The target, TonB from Massilia: MPDSVTTEPVVNFKSCRKPEYPPQALAAKVEGTVTLAFLVRADGTVREVVVRKTSGNASLDETARAALAKCRFQPGTVNGAPKEQWTELKYAWVPE

The starting antibody Fv: VH: EVQLVESGGGLVQPGGSLRLSCAASGFTIRFYNMSWVRQAPGKGLEWVSVITKDGRTYYADSVKGRFTISRHNSKNTLYLQMNSLRAEDTAVYYCARANNGFKVWGQGTTVTVSS VL: DIVMTQSPSFLSASVGDRVTITCRASQGVDEDSLAWYQQKPGKAPKLLIYALGFLPSGVPSRFSGSGSGTEFTLTISSLQPEDFATYYCQQNDDSYPWTFGQGTKLEIK

Folding the sequences together gives this model.
Amino acid sequence: MPDSVTTEPVVNFKSCRKPEYPPQALAAKVEGTVTLAFLVRADGTVREVVVRKTSGNASLDETARAALAKCRFQPGTVNGAPKEQWTELKYAWVPE
Amino acid sequence: EVQLVESGGGLVQPGGSLRLSCAASGFTIRFYNMSWVRQAPGKGLEWVSVITKDGRTYYADSVKGRFTISRHNSKNTLYLQMNSLRAEDTAVYYCARANNGFKVWGQGTTVTVSS
Amino acid sequence: DIVMTQSPSFLSASVGDRVTITCRASQGVDEDSLAWYQQKPGKAPKLLIYALGFLPSGVPSRFSGSGSGTEFTLTISSLQPEDFATYYCQQNDDSYPWTFGQGTKLEIK
């Protein structure tokens, strides 16, 4: 008998808002990687986004969180049925 | 554990045919875009083909009309039918799961086209 | 076809260095369609960066990506011994075919 078959939520990046570098952070060349956890509903919308690991800068964290909260996902499944699931995205801020 | 395993490579003469297989485990291929990528000896990566989760297929110009990507969902297996093979098709062929970048790759199978 | 051209083709650097590799597209590429891969000899490529600046699970935070339009950059903030490899950029825009850059070999100085 096979174990349960799961698929993770898959983000549709075309549906996301692009995080814009906060101007003061860009001018100061502040960089870092933020890890965000997304609670993705069975319909693919996002219920909640939490900063799981800070970039080291609150403005970078909140900018990424707020922008990426608008993303839509292909929902995760358990044995083929859509189920609400957590998933993570890591976003690396680097000034150009 | 998520895994892709290619098979079916070998030595074939120009003009010949070969079918590659890619067995997936740990995930269900019908929910993902699946792709073939090849790498000639000592060369870079070349995208070959994709089959999207909704069944649409796309090909690199260099293989269009000669190669056919397909899948068998109940066997959880991706295929590449290669016809009218040429020396320049000699490469390691990888299958990959292609949603949001190519996150999962197989180990590759070698195709050699030589007289 | 969108041609992706990397520079430099070869790069020699020391552990601890900040390294940048550039990828130029022959026409505009949506930022969410740009990926970077690492490949070591005899191994399959490994995804480092997708959708310009996102990192898969297990990829160290010293890797980052940036850019827009036709010019994109992979940055390694502090080079580690395991980072010596060949790096490829890739566009997977809504138009086909999808294309890779020619590669950048990063060697130990």
């Amino acid at each position: 008998m096979p174990d349960s078959v799961t698929t993770e939520p898959v983000v549709n990046f075309k549906s996301c808002r692009k995080p814009e570098y906060p101007p003061q952070a860009l001018a100061a060349k502040v960089e870092g990687t933020v890890t965000l956890a997304f609670l993705v509903r069975a319909d693919g919308t996002v219920r909640e986004v939490v900063v799981r690991k800070t970039s080291g800068n609150a403005s970078l964290d909140e900018t990424a969180r707020a922008a990426l909260a608008k993303c839509r996902f292909q929902p995760g499944t358990v044995n083929g049925a859509p189920k609400e699931q957590w998933t993570e995205l890591k976003y690396a801020w680097v000034p150009e | 554990e998520v895994q892709l395993v290619e098979s079916g490579g070998g030595l074939v003469q120009p003009g010949g045919s070969l079918r590659l297989s890619c067995a997936a485990s740990g995930f269900t291929i019908r929910f993902y875009n699946m792709s073939w990528v090849r790498q000639a000896p000592g060369k870079g990566l070349e995208w070959v083909s994709v089959i999207t989760k909704d069944g649409r297929t796309y090909y690199a110009d260099s293989v269009k009309g000669r190669f056919t990507i397909s899948r068998h969902n109940s066997k959880n297996t991706l295929y590449l039918q290669m016809n009218s093979l040429r020396a320049e098709d000699t490469a390691v062929y990888y299958c990959a799961r292609a949603n949001n970048g190519f996150k999962v790759w197989g180990q590759g199978t070698t195709v050699t086209v030589s007289s | 076809d969108i041609v992706m051209t990397q520079s430099p083709s070869f790069l020699s650097a020391s552990v601890g260095d900040r390294v940048t590799i550039t990828c130029r597209a022959s026409q505009g590429v949506d930022e969410d369609s740009l990926a970077w891969y690492q490949q070591k000899p005899g191994k399959a490529p490994k995804l480092l960066i997708y959708a310009l600046g996102f990192l898969p699970s297990g990829v160290p935070s010293r890797f980052s990506g940036s850019g827009s339009g036709t010019e994109f950059t992979l940055t390694i903030s502090s080079l580690q011994p395991e980072d010596f490899a060949t790096y490829y950029c890739q566009q997977n825009d809504d138009s086909y075919p999808w294309t890779f850059g020619q590669g950048t070999k990063l060697e130990i100085k």

The site centred on target F13, in a helix, and the strand running from L89 to A92. The VL CDR-L2 loop paired with that strand through backbone hydrogen bonds, while side chains from both antibody chains gathered around target F13. Nearby, acidic VL residues formed salt bridges with target K14 and K18.

All structures and binding outcomes here were computed, not measured. Numbering is sequential along each chain, and binder residues carry the prefix VH or VL. Each candidate was made from and compared with the incumbent, the best design so far.

## Candidate 1: VL D32Y

VL D32Y, in CDR-L1, was predicted to strengthen binding. The aspartate had lain against target F13 and K14, forming a salt bridge with the lysine, whereas the tyrosine kept only the F13 contact. An aromatic neighbour for that phenylalanine was apparently worth more than the charge pair. This candidate became the incumbent.

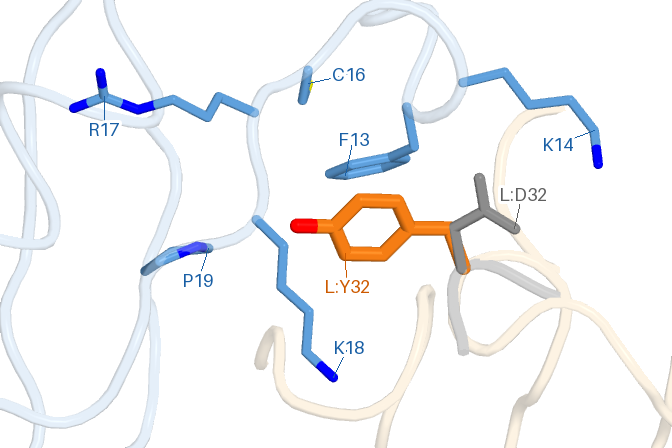
VL D32Y, with the old side chain in gray, the new one in orange, and target residues including F13, K14 and K18 in blue. The close-ups each come from a single predicted structure, whose polar contacts are dashed; the text goes by what most predictions agree on, which may be fewer bonds.

## Candidate 2: VH Y32L

In CDR-H1, VH Y32L was predicted to be harmless but no improvement. The tyrosine had rested on target T7, while leucine only grazed V10 and Q74, suggesting that the ring's packing contributed little. The incumbent stayed.

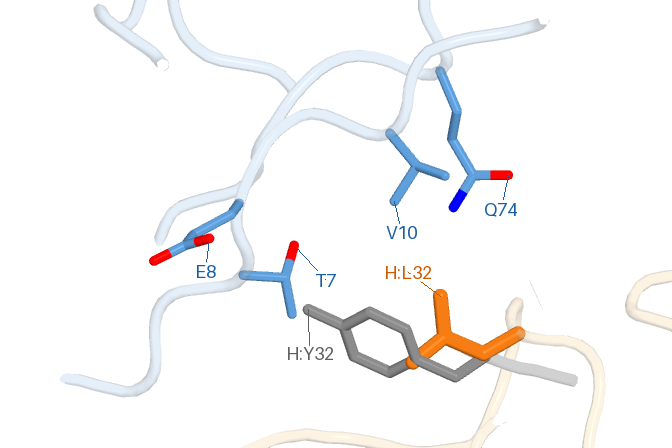
VH Y32L beside target T7, E8, V10 and Q74.

## Candidate 3: VL A51M

VL A51M was predicted to weaken binding greatly and was dropped. Both residues at this CDR-L2 position touched target F13, so the contacts alone did not explain the loss. Possibly a space suited to a methyl group could not comfortably hold methionine.

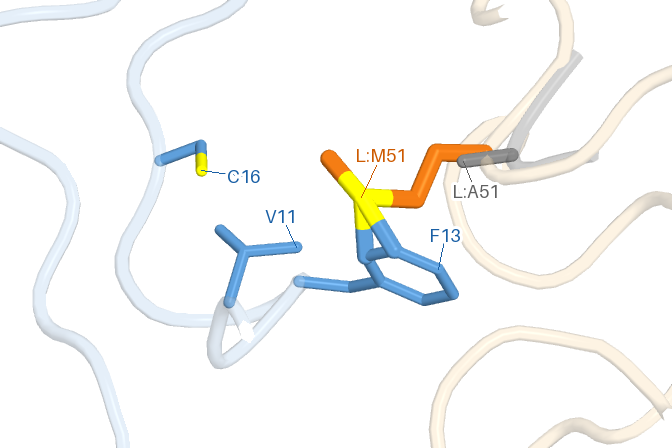
VL A51M with target V11, F13 and C16.

## Candidate 4: VH F31M

Predicted binding was essentially unchanged by VH F31M, in CDR-H1, and the edit was not kept. Methionine lost the ring's packing against target T7 and G80 but retained the hydrogen bond to Q74. That bond came from the binder's backbone and needed no particular side chain.

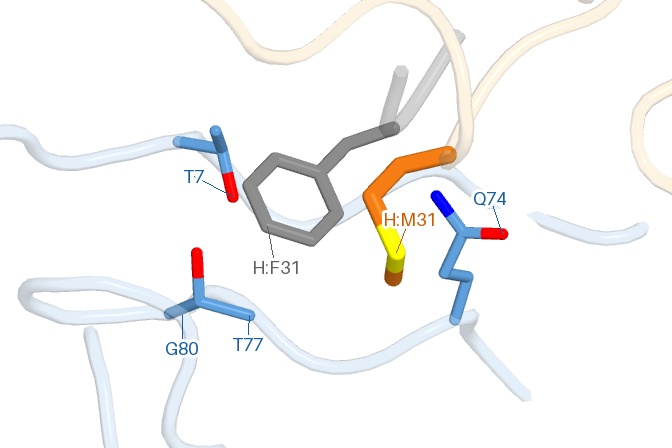
VH F31M near target T7, Q74, T77 and G80.

## Candidate 5: VH T28M/VL F54W

Together, VH T28M/VL F54W were predicted to be very harmful. In CDR-H1, methionine lay against target V5, N79 and G80, where threonine had only brushed V5. In CDR-L2, tryptophan kept the phenylalanine's contacts with target F13, L68, L89 and Y91 and also reached F38. Elsewhere, VH R97 gained a salt bridge to target E8, and VL D30 and VL Y32 gained contact with target K14.

The added contacts did not make a better design, and neither edit was kept. The larger ring may have strained the fit in a hydrophobic pocket, but the effects of the two edits could not be separated.

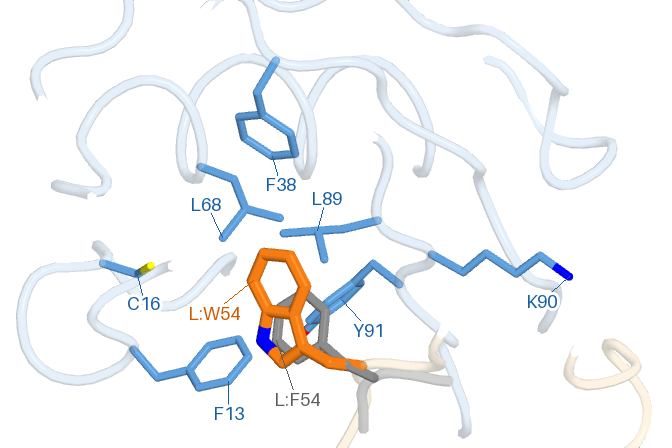
VL F54W among target F13, F38, L68, L89 and Y91.

## Candidate 6: VL L55S

VL L55S, in CDR-L2, was predicted to weaken binding sharply. Serine preserved the backbone hydrogen bond with target K90 but lost leucine's packing against K90 and A92. Strand pairing alone seemed insufficient, perhaps because a nonpolar side chain also shielded it from water. Leucine stayed.

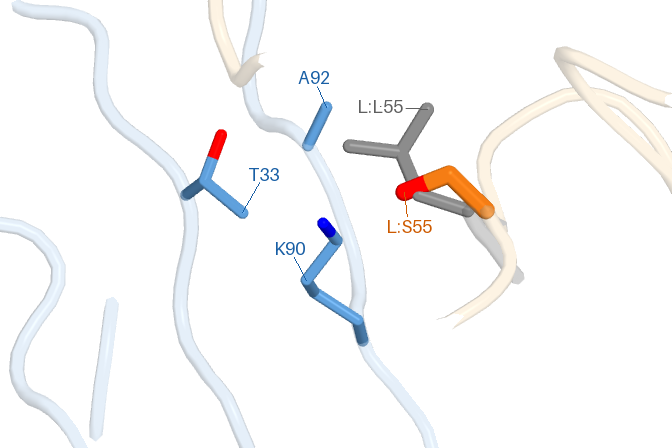
VL L55S opposite target T33, K90 and A92.

## Candidate 7: VH Y32R/VL D93S

The pair VH Y32R/VL D93S was predicted to be strongly harmful and was discarded. Arginine gave up the tyrosine's contact with target T7 and only skimmed E8 and V10. In CDR-L3, serine lost the aspartate's marginal contact with target K14. Both edits made the binder more positive, which might suit a lysine-bearing site poorly, but these modest contact changes did not reveal a cause.

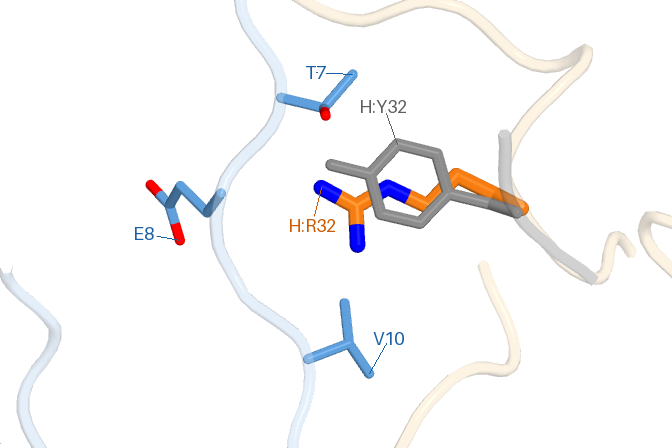
VH Y32R with target T7, E8 and V10.

## Candidate 8: VH F31S

VH F31S was predicted to be harmless, though it did not displace the incumbent. Like methionine, serine kept the backbone hydrogen bond to target Q74 and lost the packing on T7 and G80. Tolerance of so small and polar a residue suggested that the ring was dispensable.

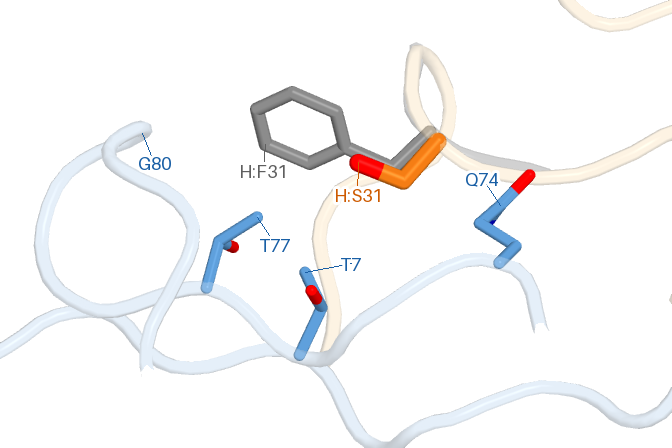
VH F31S near target T7, Q74, T77 and G80.

## Candidate 9: VL F54V/VL L55W

A large loss of binding was predicted for VL F54V/VL L55W, and neither edit survived. One shrank the side chain facing target F13, L68, L89 and Y91, and the other enlarged the one lying over K90 and A92. No reliable bound arrangement emerged, so the new contacts were unknown and neither edit could be singled out.

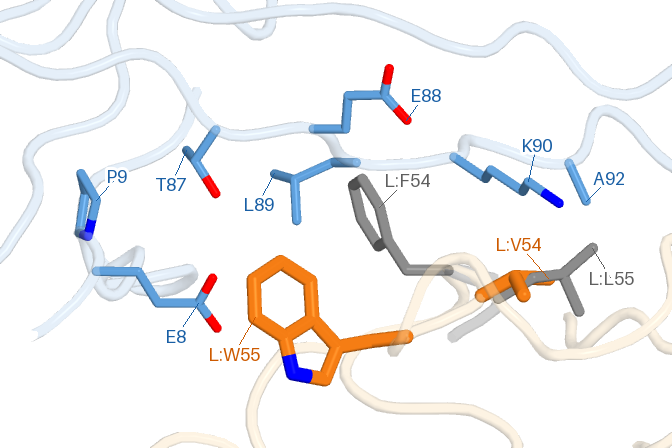
VL F54V/VL L55W with target residues including L89, K90 and A92.

## Candidate 10: VL P56V

VL P56V was predicted to be very harmful. Proline and valine each made only glancing contact with target K90, which left the result unexplained. Proline restricts the backbone and may have held CDR-L2 in shape for strand pairing. It was retained.

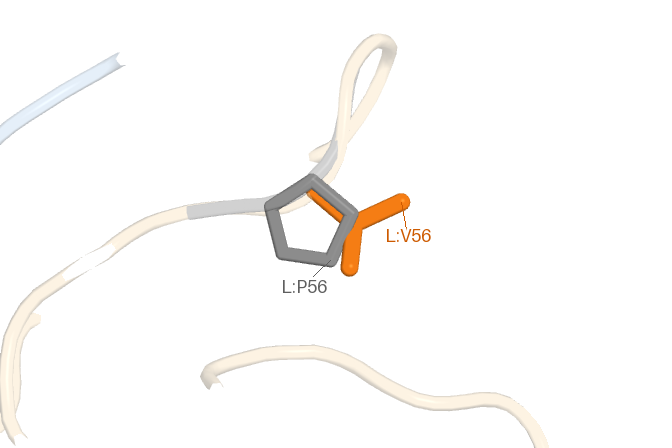
VL P56V, with no target residue near enough to be drawn.

## Candidate 11: VL Y32R

VL Y32R was predicted to weaken binding severely. Arginine kept the tyrosine's contact with target F13 and added K14, while VH N100 gained packing against target V11. A positive charge next to target K14 and near K18 was probably unfavourable, on top of losing the aromatic ring. The incumbent stood.

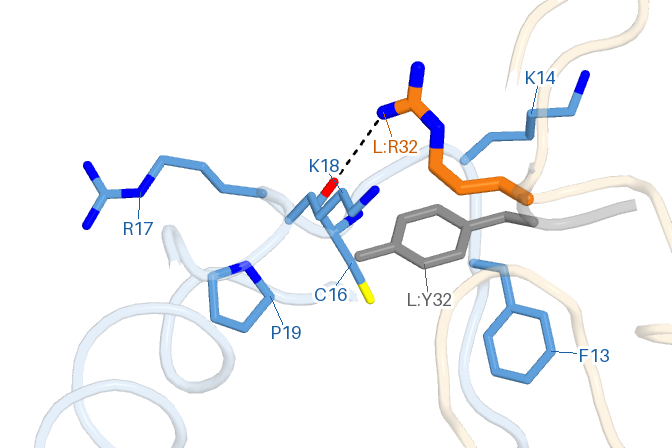
VL Y32R beside target F13, K14, R17 and K18.

## Candidate 12: VL L55K

With VL L55K, predicted binding fell steeply, and the edit was rejected. Leucine had covered target K90 and A92, but the lysine variant could not be placed on the target with confidence. As with serine, losing a hydrophobic side chain was a plausible cause, perhaps compounded by repulsion from target K90.

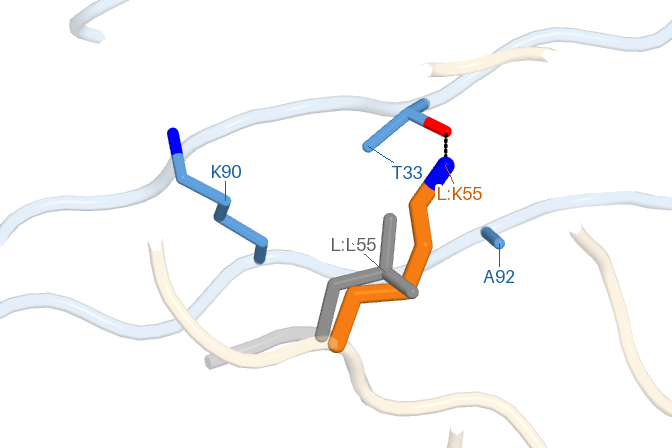
VL L55K with target T33, K90 and A92.

## Candidate 13: VL Y32Q

VL Y32Q was predicted to be harmful, though less so than arginine. Glutamine still touched target F13, as tyrosine had. Since acidic, basic and neutral polar residues all trailed tyrosine, its advantage probably came from the ring and not merely from removing a charge. Tyrosine stayed.

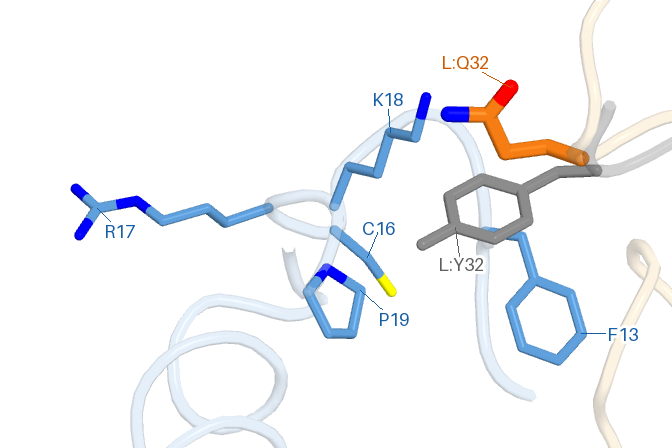
VL Y32Q near target F13, C16 and K18.

## Candidate 14: VL G53I

In CDR-L2, VL G53I was predicted to weaken binding greatly and was set aside. Glycine had shared a backbone hydrogen bond with target A92, whereas the isoleucine variant gave no dependable complex. Isoleucine branches right beside the backbone and may have disturbed the local conformation.

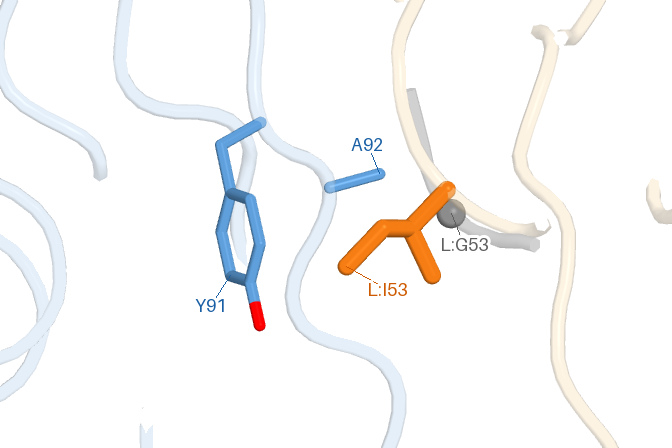
VL G53I next to target Y91 and A92.

## Candidate 15: VL G53H

At the same position, VL G53H was predicted to be helpful. Histidine kept the backbone bond with target A92 and added packing against Y91. The position therefore had room for a side chain, and a flat ring on an unbranched first carbon apparently fitted where isoleucine did not. The edit joined VL D32Y in the new incumbent.

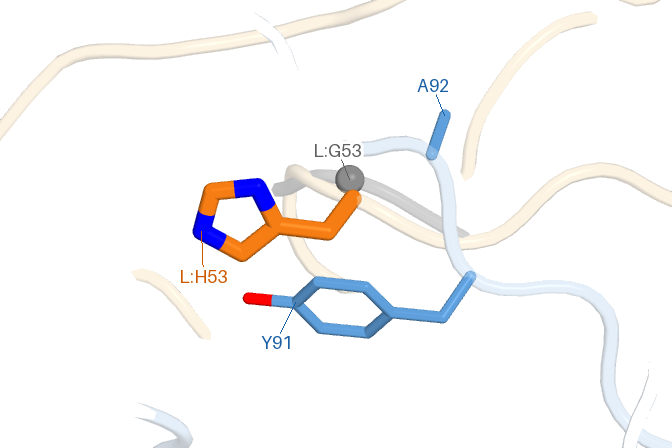
VL G53H next to target Y91 and A92.

## Candidate 16: VL W98Y

VL W98Y, in CDR-L3, was predicted to be neutral and was not carried forward. Neither aromatic residue made consistent contact with the target, in keeping with the lack of effect.

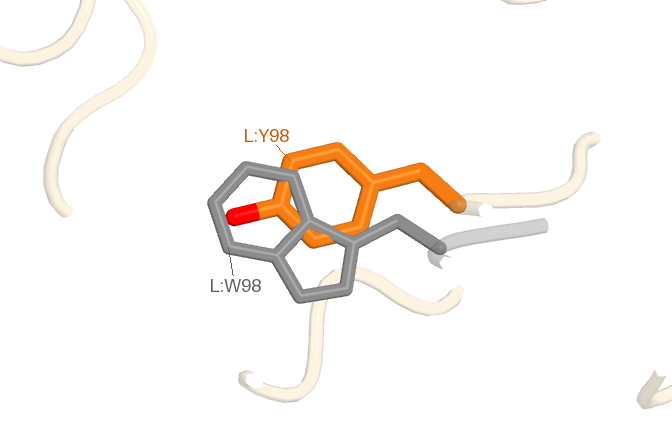
VL W98Y, with no target residue close enough to show.

## Candidate 17: VH N99Q/VH N100Q

In CDR-H3, VH N99Q/VH N100Q was predicted to strengthen binding. Each edit lengthened an amide side chain by one methylene. VH Q99 settled against target V10, which asparagine had only grazed, while VH Q100 preserved the hydrogen bond to the target V11 backbone and the contact with F13. Better reach to target V10 was a plausible reason, although neither edit was tested alone. Both were kept.

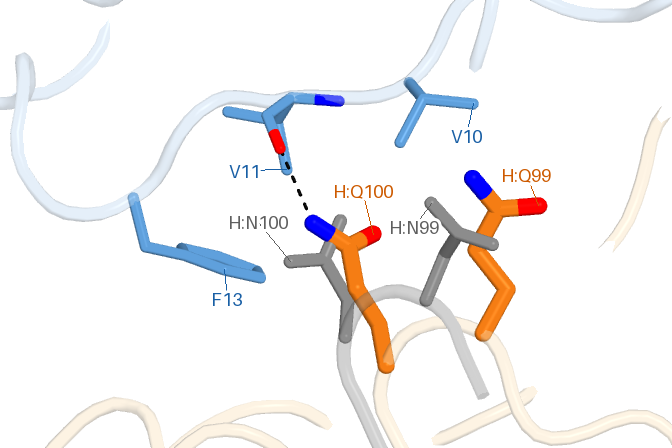
VH N99Q/VH N100Q with target V10, V11 and F13.

## The final design and what the target wants

The best design combined VL D32Y/VL G53H/VH N99Q/VH N100Q. It was predicted to bind far better than the start, with a confidently modelled interface.

Its sequence: VH: EVQLVESGGGLVQPGGSLRLSCAASGFTIRFYNMSWVRQAPGKGLEWVSVITKDGRTYYADSVKGRFTISRHNSKNTLYLQMNSLRAEDTAVYYCARAQQGFKVWGQGTTVTVSS VL: DIVMTQSPSFLSASVGDRVTITCRASQGVDEYSLAWYQQKPGKAPKLLIYALHFLPSGVPSRFSGSGSGTEFTLTISSLQPEDFATYYCQQNDDSYPWTFGQGTKLEIK

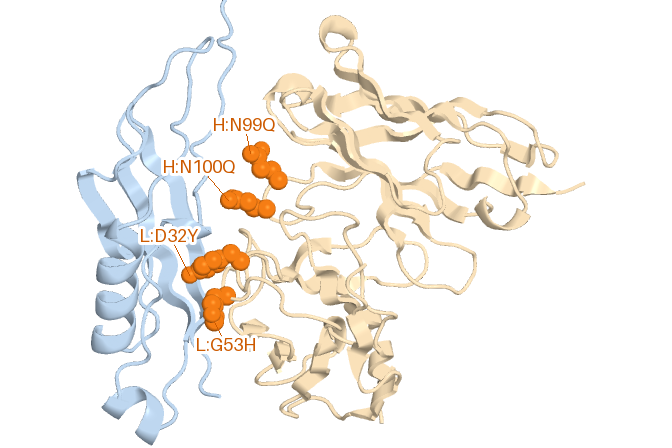
The final complex, with the target in pale blue, the binder in pale orange and the side chains changed from the start as orange spheres.

The predictions favoured a binder that paired CDR-L2 with the target backbone at K90 and A92 and supported that pairing with side chains. This meant histidine at VL 53 against target Y91, leucine at VL 55 over the strand, and proline at VL 56. Phenylalanine at VL 54 appeared to suit the hydrophobic pocket, although it was only replaced alongside other edits. Around target F13 and V10, the preferred residues were an aromatic tyrosine at VL 32, a small alanine at VL 51, and the glutamine pair at VH 99 and VH 100. Salt bridges persisted from VL D94, VL E31 and VL R18 to target K14, K18 and E31, respectively, but were not tested directly.

The predictions argued against a long side chain at VL 51, isoleucine at VL 53, polar or charged residues at VL 55, and positive charge at VL 32. VH 31 tolerated quite different side chains, and VH Y32L and VL W98Y made little difference. Throughout, the shape and chemistry of a contact seemed to matter more than simply touching more of the target.